The starting design is a 124-residue nanobody against a bifunctional sulfur carrier protein/thiazole synthase from the Terrabacteria group, possibly just one domain of it.

Target: MKVTIAGNVKDIKEGTTLAQLVVDEKVENPEYVTVTVNDDFVENHDLANVTLKENDVVEFLYFMGGGSF

Starting design: QVQLVESGGGLVQAGGSLRLSCAASGFTFSSYHMAWFRRAPGKEREFVAAITRRGSSAYYTDSVKGRFTISRDHAKNTVSLQMNSLRPEDTAVYYCARDKGGPFSSSEEEYDYWGQGTRVTVSA

Structure prediction before any mutation:
């Protein structure tokens, strides 16, 4: 299935979770990363609970206090 | 070659407004997160605001939240910073920055190209 990951369209295995995606993409500091899927925030502790779908758009975020969205 | 050119700085009274603009060229603009940083006299450069490559989300440092708005225009390849309710402590040189392809972040090390800056002076 096709997913957009950090601005790049990629073909990934169906059933991939965000937790697996963070590993597969070799995201730095995976214990601190926050993820958006179609602009919806997914906190680090919930990554394994989200399964990606065709045409999902994923961004990785790293903001450690001192500001807000 | 990547170029970022800031404009719109100047002298303004406290409570006033300015709009900064950053013209981007030499790269695929829509593929990169963009940010504004600033350097006050005698201080280190600090994060102000960032906007995602799609323009869908923006992150602000606490001291500017609610007063500043970052935006981007993919047709014009520009990033803007609307600055309202300006205070003397907003006095700084403001820099436009392009991310290096990493995460959406407030950390200076995640940005690899910088404009030369535009000066903003806010008088009491």
């Amino acid at each position: 299935m096709k997913v957009t990951i950090a601005g790049n369209v990629k073909d990934i295995k169906e059933g991939t979770t965000l937790a697996q995606l963070v590993v597969d993409e070799k995201v730095e500091n995976p214990e601190y990363v926050t993820v958006t899927v179609n602009d919806d925030f997914v906190e680090n502790h919930d990554l394994a609970n989200v399964t990606l779908k065709e045409n999902d758009v994923v961004e990785f975020l790293y903001f450690m206090g001192g500001g807000s969205f | 070659q990547v170029q970022l050119v800031e404009s719109g700085g100047g002298l303004v009274q406290a409570g006033g407004s300015l709009r900064l603009s950053c013209a981007a060229s030499g790269f695929t603009f829509s593929s990169y997160h963009m940010a504004w940083f600033r350097r006050a006299p005698g201080k280190e450069r600090e994060f102000v605001a960032a906007i995602t490559r799609r323009g869908s989300s923006a992150y602000y440092t606490d001291s500017v939240k609610g007063r500043f708005t970052i935006s981007r225009d993919h047709a014009k390849n520009t990033v803007s910073l609307q600055m309202n309710s300006l205070r003397p402590e907003d006095t700084a040189v403001y820099y436009c920055a392009r991310d290096k392809g990493g995460p959406f972040s407030s950390s200076e090390e995640e940005y690899d190209y910088w404009g030369q800056g535009t000066r903003v002076t806010v008088s009491a």

The binder's CDR3 pairs backbone to backbone with target F60 and Y62. Its CDR2 sets arginines against target D39 and E59 and, with the neighbouring framework, holds the target's tail from G66 to F69. These structures and all the binding effects below, however plausible, are computed rather than measured. Every mutation is in the binder.

## Candidate 1

Problem: S56 in CDR2 hydrogen-bonds to target D39. Is S56->K bad news for predicted binding?

Solution: Yes, it is bad news, and no reliable pose emerges. Although lysine complements aspartate's charge, it may be too long for this spot. The starting design remains the running best.

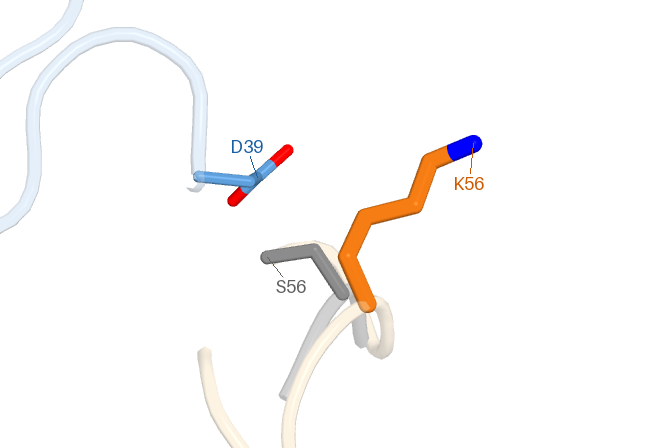
S56->K beside target D39, with the old side chain gray, the new one orange and target residues blue. Here and below, any dashes link polar atoms that lie close in one sampled model; the description keeps to bonds found in a majority of the models.

## Candidate 2

Problem: F104 in CDR3 rests on target L61, F63 and F69, and pairs backbones with target F60 and Y62. What does F104->M do to affinity?

Solution: It sharply reduces predicted affinity. The binder's placement becomes uncertain, perhaps because a flexible chain cannot brace the loop as a flat ring does.

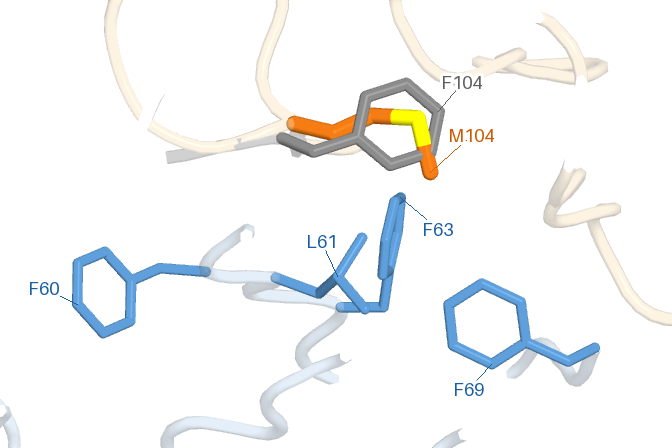
F104->M with target F60, L61, F63 and F69.

## Candidate 3

Problem: S105 in CDR3 hydrogen-bonds to the backbone of target Y62. Is S105->L a gain or a loss for binding?

Solution: A predicted gain, and it becomes the running best. Leucine lies against target L61 and F63 while its backbone bonds to Y62, so covering hydrophobic surface probably helps. Elsewhere, binder T52 picks up target D39 and F41, and binder R53 leaves target A6 and G7.

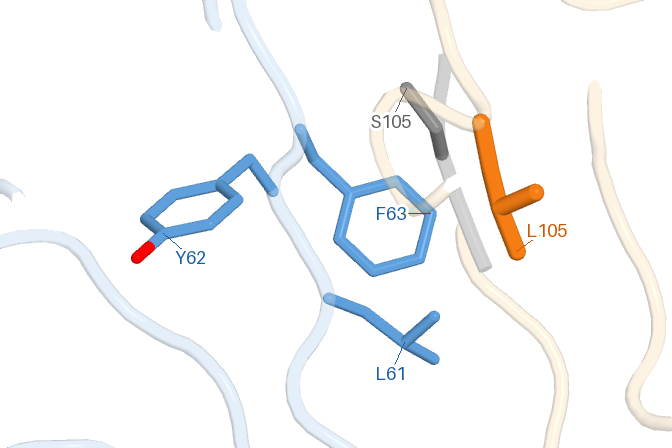
S105->L with target L61, Y62 and F63, the old binder overlaid on the new pose.

## Candidate 4

Problem: R53 in CDR2 forms a salt bridge with target E59, and its backbone bonds to target D39. Does R53->Y disrupt association?

Solution: Yes, modelled association is severely disrupted, leaving no trustworthy pose. A neutral tyrosine cannot keep the salt bridge, which is the likely cost.

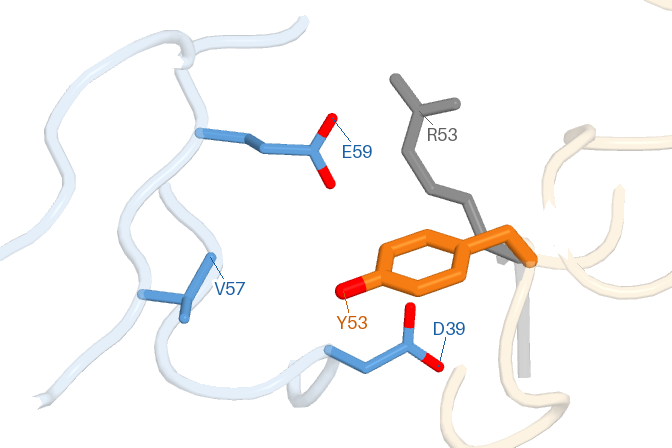
R53->Y with target D39, V57 and E59.

## Candidate 5

Problem: Y59 in CDR2 touches target F41, F63, G67, S68 and F69, and hydrogen-bonds to the G67 backbone. Is Y59->F bad news for binding?

Solution: Yes, the prediction is very bad news, and the binder cannot be placed reliably. Phenylalanine lacks only the hydroxyl, suggesting that the hydrogen bond helps secure the glycine-rich tail.

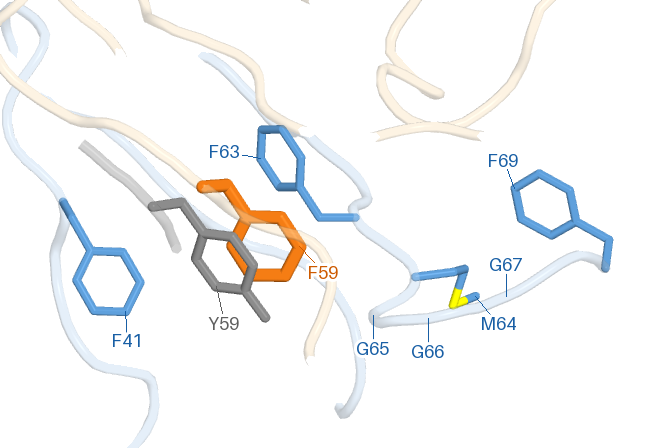
Y59->F with target F41, F63, G67 and F69.

## Candidate 6

Problem: The running best retains Y59, set between target F41, F63 and the tail. What does Y59->L do to affinity?

Solution: It reduces predicted affinity. Leucine reaches target F63, G67 and S68 but misses F41, F69 and the hydrogen bond. Binder D62 also loses target G67, and binder S106 loses target F63. A smaller, nonpolar side chain seems to underfill the site.

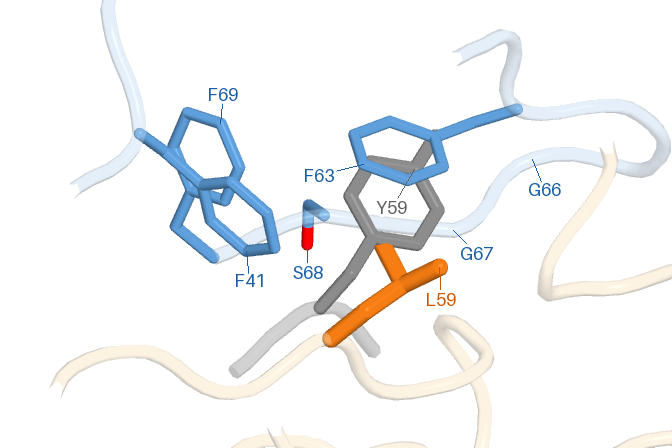
Y59->L with target F41, F63 and G66 to F69.

## Candidate 7

Problem: S57 in CDR2 sits against target F41 and hydrogen-bonds to its backbone. Is S57->F a gain or a loss?

Solution: A large predicted loss, with no dependable pose. The ring removes a bonding hydroxyl and probably crowds a tight spot.

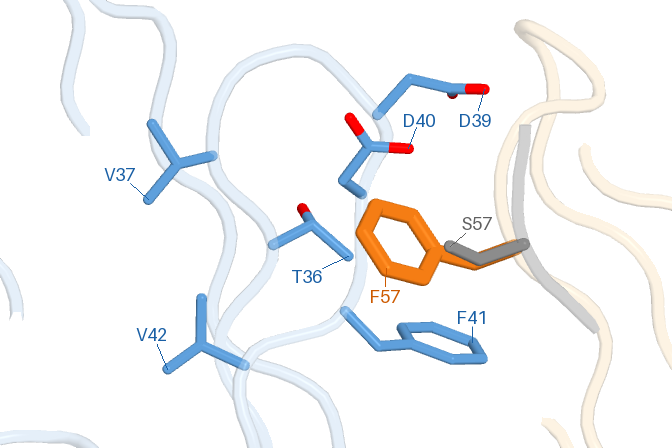
S57->F overlaid on the earlier pose, near target D39, D40 and F41.

## Candidate 8

Problem: Binder Y59 spans target F41, F63 and the tail, bonding to G67. Does Y59->I disrupt association?

Solution: Yes, computed association suffers badly, and no clear pose results. Isoleucine offers neither a ring nor a side-chain hydrogen bond, and its branching near the backbone may fit less well than leucine's shape.

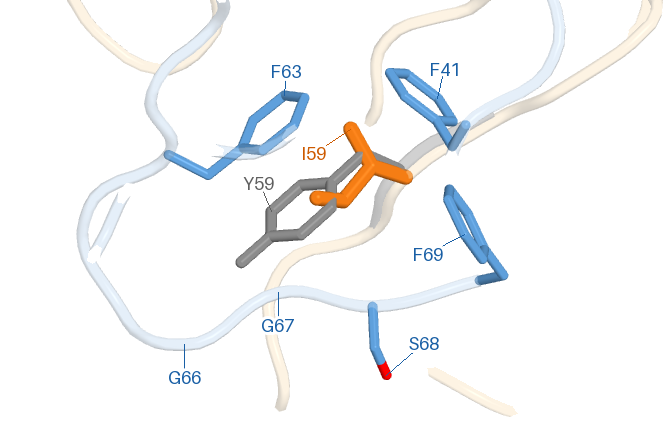
Y59->I with target F41, F63 and G66 to F69.

## Candidate 9

Problem: A50 in CDR2 only grazes target F63. Is A50->M bad news for binding?

Solution: No, the prediction is very good news, and M50 joins L105 in the running best. Methionine reaches both target F41 and F63, probably filling space that alanine leaves empty. Binder H33 gains a hydrogen bond to target E59 and binder F47 meets target F63, although some CDR2 hydrogen bonds to target D39 disappear.

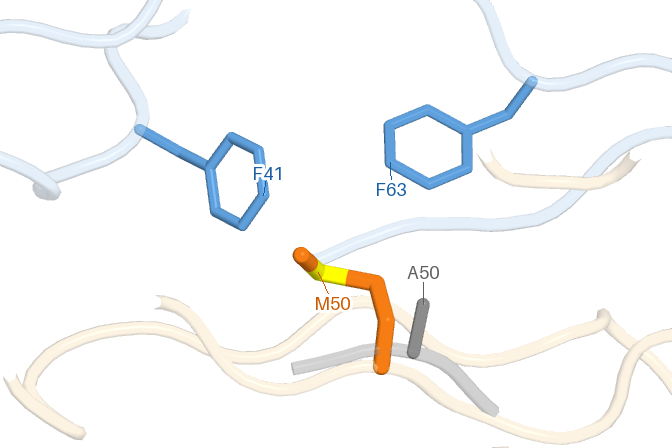
A50->M with target F41 and F63.

## Candidate 10

Problem: H33 in CDR1 hydrogen-bonds to target E59. What does H33->R do to affinity?

Solution: It leaves predicted affinity about the same, so H33 stays. Arginine forms a salt bridge with target E59, while CDR2 gains and loses contacts around target D39 and D40. These exchanges may cancel out.

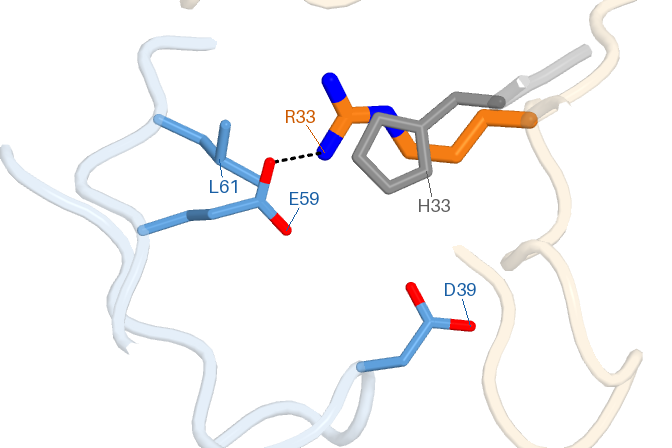
H33->R with target D39, E59 and L61.

## Candidate 11

Problem: Binder R53 now lies against target D39 and forms salt bridges with both it and target E59. Is R53->H a gain or a loss?

Solution: A heavy predicted loss. Histidine merely brushes target D39, and binder R54 loses its salt bridge to target D40. New CDR2 hydrogen bonds to D39 apparently cannot compensate for a shorter, mostly neutral side chain.

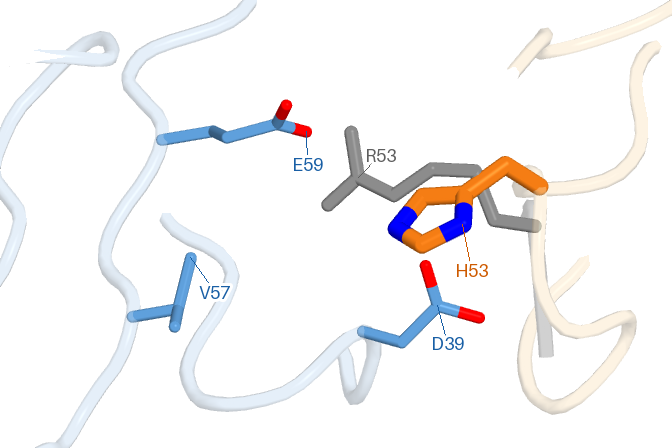
R53->H with target D39, V57 and E59.

## Candidate 12

Problem: With M50 present, binder R53 bridges target D39 and E59. Does R53->Y disrupt association in this setting?

Solution: Yes, predicted association is again far weaker. Tyrosine leans on target D39 and bonds to it through the backbone, but both salt bridges vanish, as does the one from binder R54 to target D40. Binder F47 and M50 also lose some packing. Together, the replacements at 53 point to a need for positive charge.

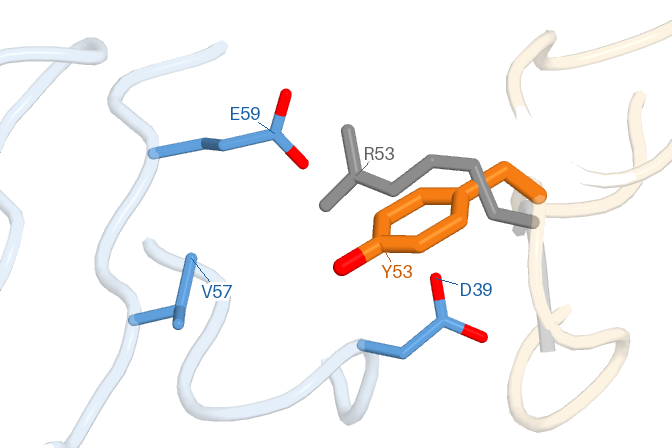
R53->Y beside target D39, V57 and E59.

## Candidate 13

Problem: Binder L105 covers target L61 and F63 and pairs backbones with Y62. Is L105->I bad news for binding?

Solution: Yes, binding is expected to weaken. Isoleucine keeps target Y62 and F63 but loses L61. Leucine, which branches farther out, seems better shaped to reach both hydrophobic side chains.

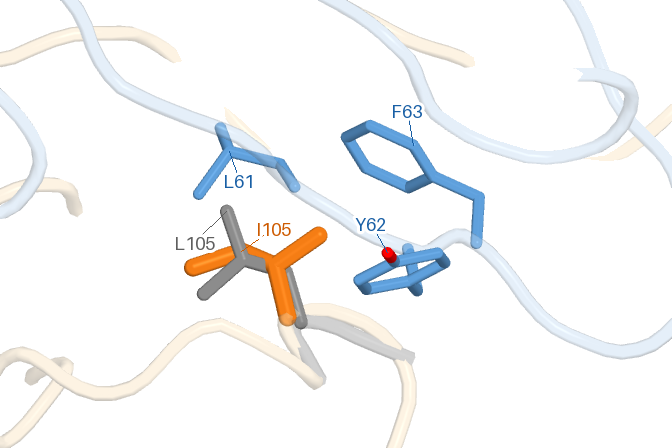
L105->I with target L61, Y62 and F63.

## Candidate 14

Problem: P103 in CDR3 makes a backbone hydrogen bond with target Y62. What does P103->V do to affinity?

Solution: It lowers computed affinity. Valine keeps the bond and adds packing against target L61 and Y62, so the contacts do not explain the result. Proline's rigidity may help shape the loop.

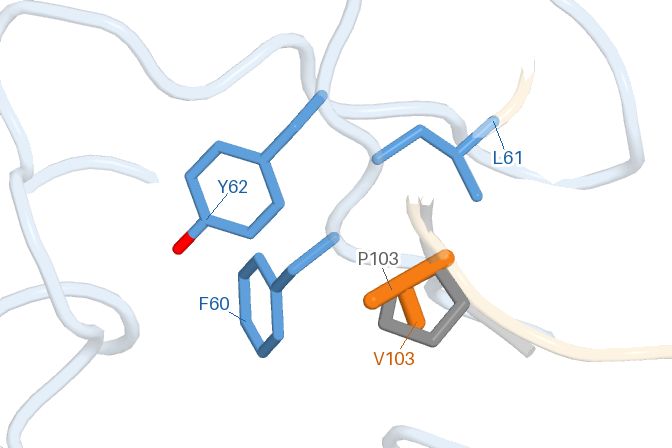
P103->V with target F60, L61 and Y62.

## Candidate 15

Problem: Binder Y59 still contacts target F41, F63 and the tail, bonding to the G67 backbone. Is Y59->W a gain or a loss?

Solution: A predicted gain, and W59 enters the running best. Tryptophan keeps tyrosine's packing partners, adds target T34 and hydrogen-bonds to the backbone of target G66 instead. The site seems to prefer an aromatic ring carrying a hydrogen-bond donor, though that does not explain why leucine fares better than phenylalanine.

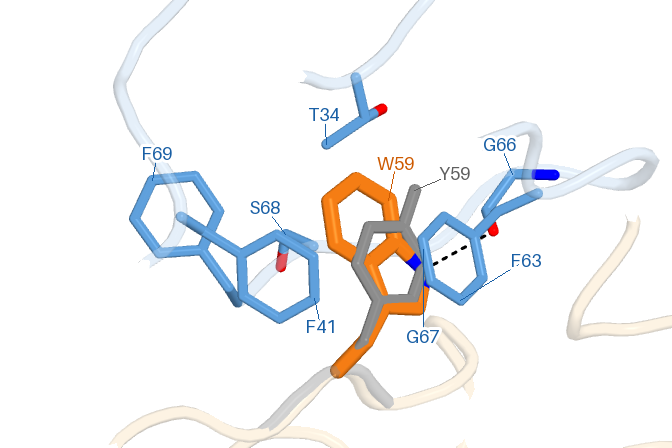
Y59->W with target T34, F41, F63 and G66 to F69.

## Candidate 16

Problem: Binder W59 touches target T34, F41, F63 and the tail, bonding to G66. Does W59->S disrupt association?

Solution: Yes, modelled association falls steeply, so W59 stays. Serine touches target F41 and F63 and bonds to the S68 backbone, but the packing against T34 and the tail goes. Binder M50 also loses target F41. A hydrogen bond without the broad ring appears insufficient.

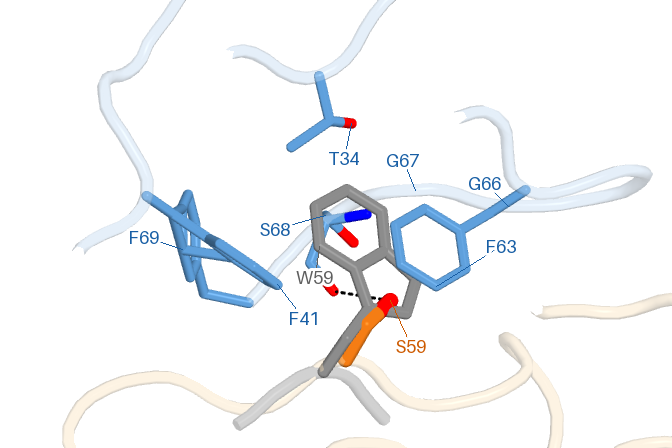
W59->S with target T34, F41, F63 and G66 to F69.

## What the predictions favor

The best design overall carries A50->M, Y59->W and S105->L. It has a confidently modelled interface and is predicted to bind far better than the start.

Final design: QVQLVESGGGLVQAGGSLRLSCAASGFTFSSYHMAWFRRAPGKEREFVAMITRRGSSAWYTDSVKGRFTISRDHAKNTVSLQMNSLRPEDTAVYYCARDKGGPFLSSEEEYDYWGQGTRVTVSA

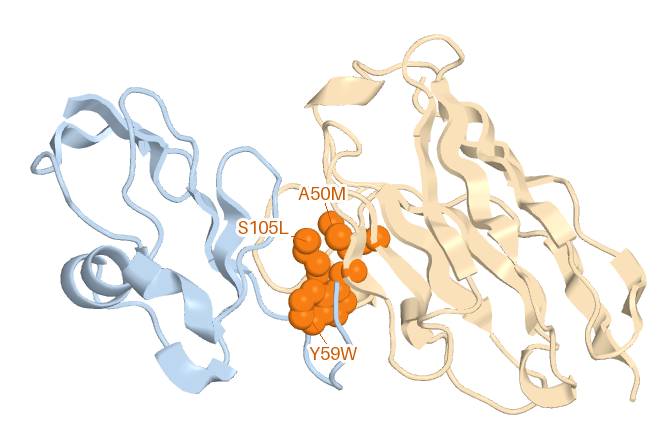
The final complex, with the target pale blue, the binder pale orange and the mutated side chains as orange spheres.

The predictions favor a binder that covers the hydrophobic surface formed by target F41, L61 and F63. On the binder, that means a long nonpolar methionine at 50, leucine at 105 and a large aromatic hydrogen-bond donor at 59, preferably tryptophan, which also holds the target's tail. The acidic target residues D39 and E59 call for arginine at binder position 53, while another arginine at 33 brings no clear benefit.

They also favor keeping binder P103 and F104 where CDR3 runs alongside target Y62, and the small polar serines at binder positions 56 and 57. The changes to avoid are crowding those serine sites, removing the charge at 53, giving up either the ring or the donor at 59, and treating isoleucine as interchangeable with leucine at 105.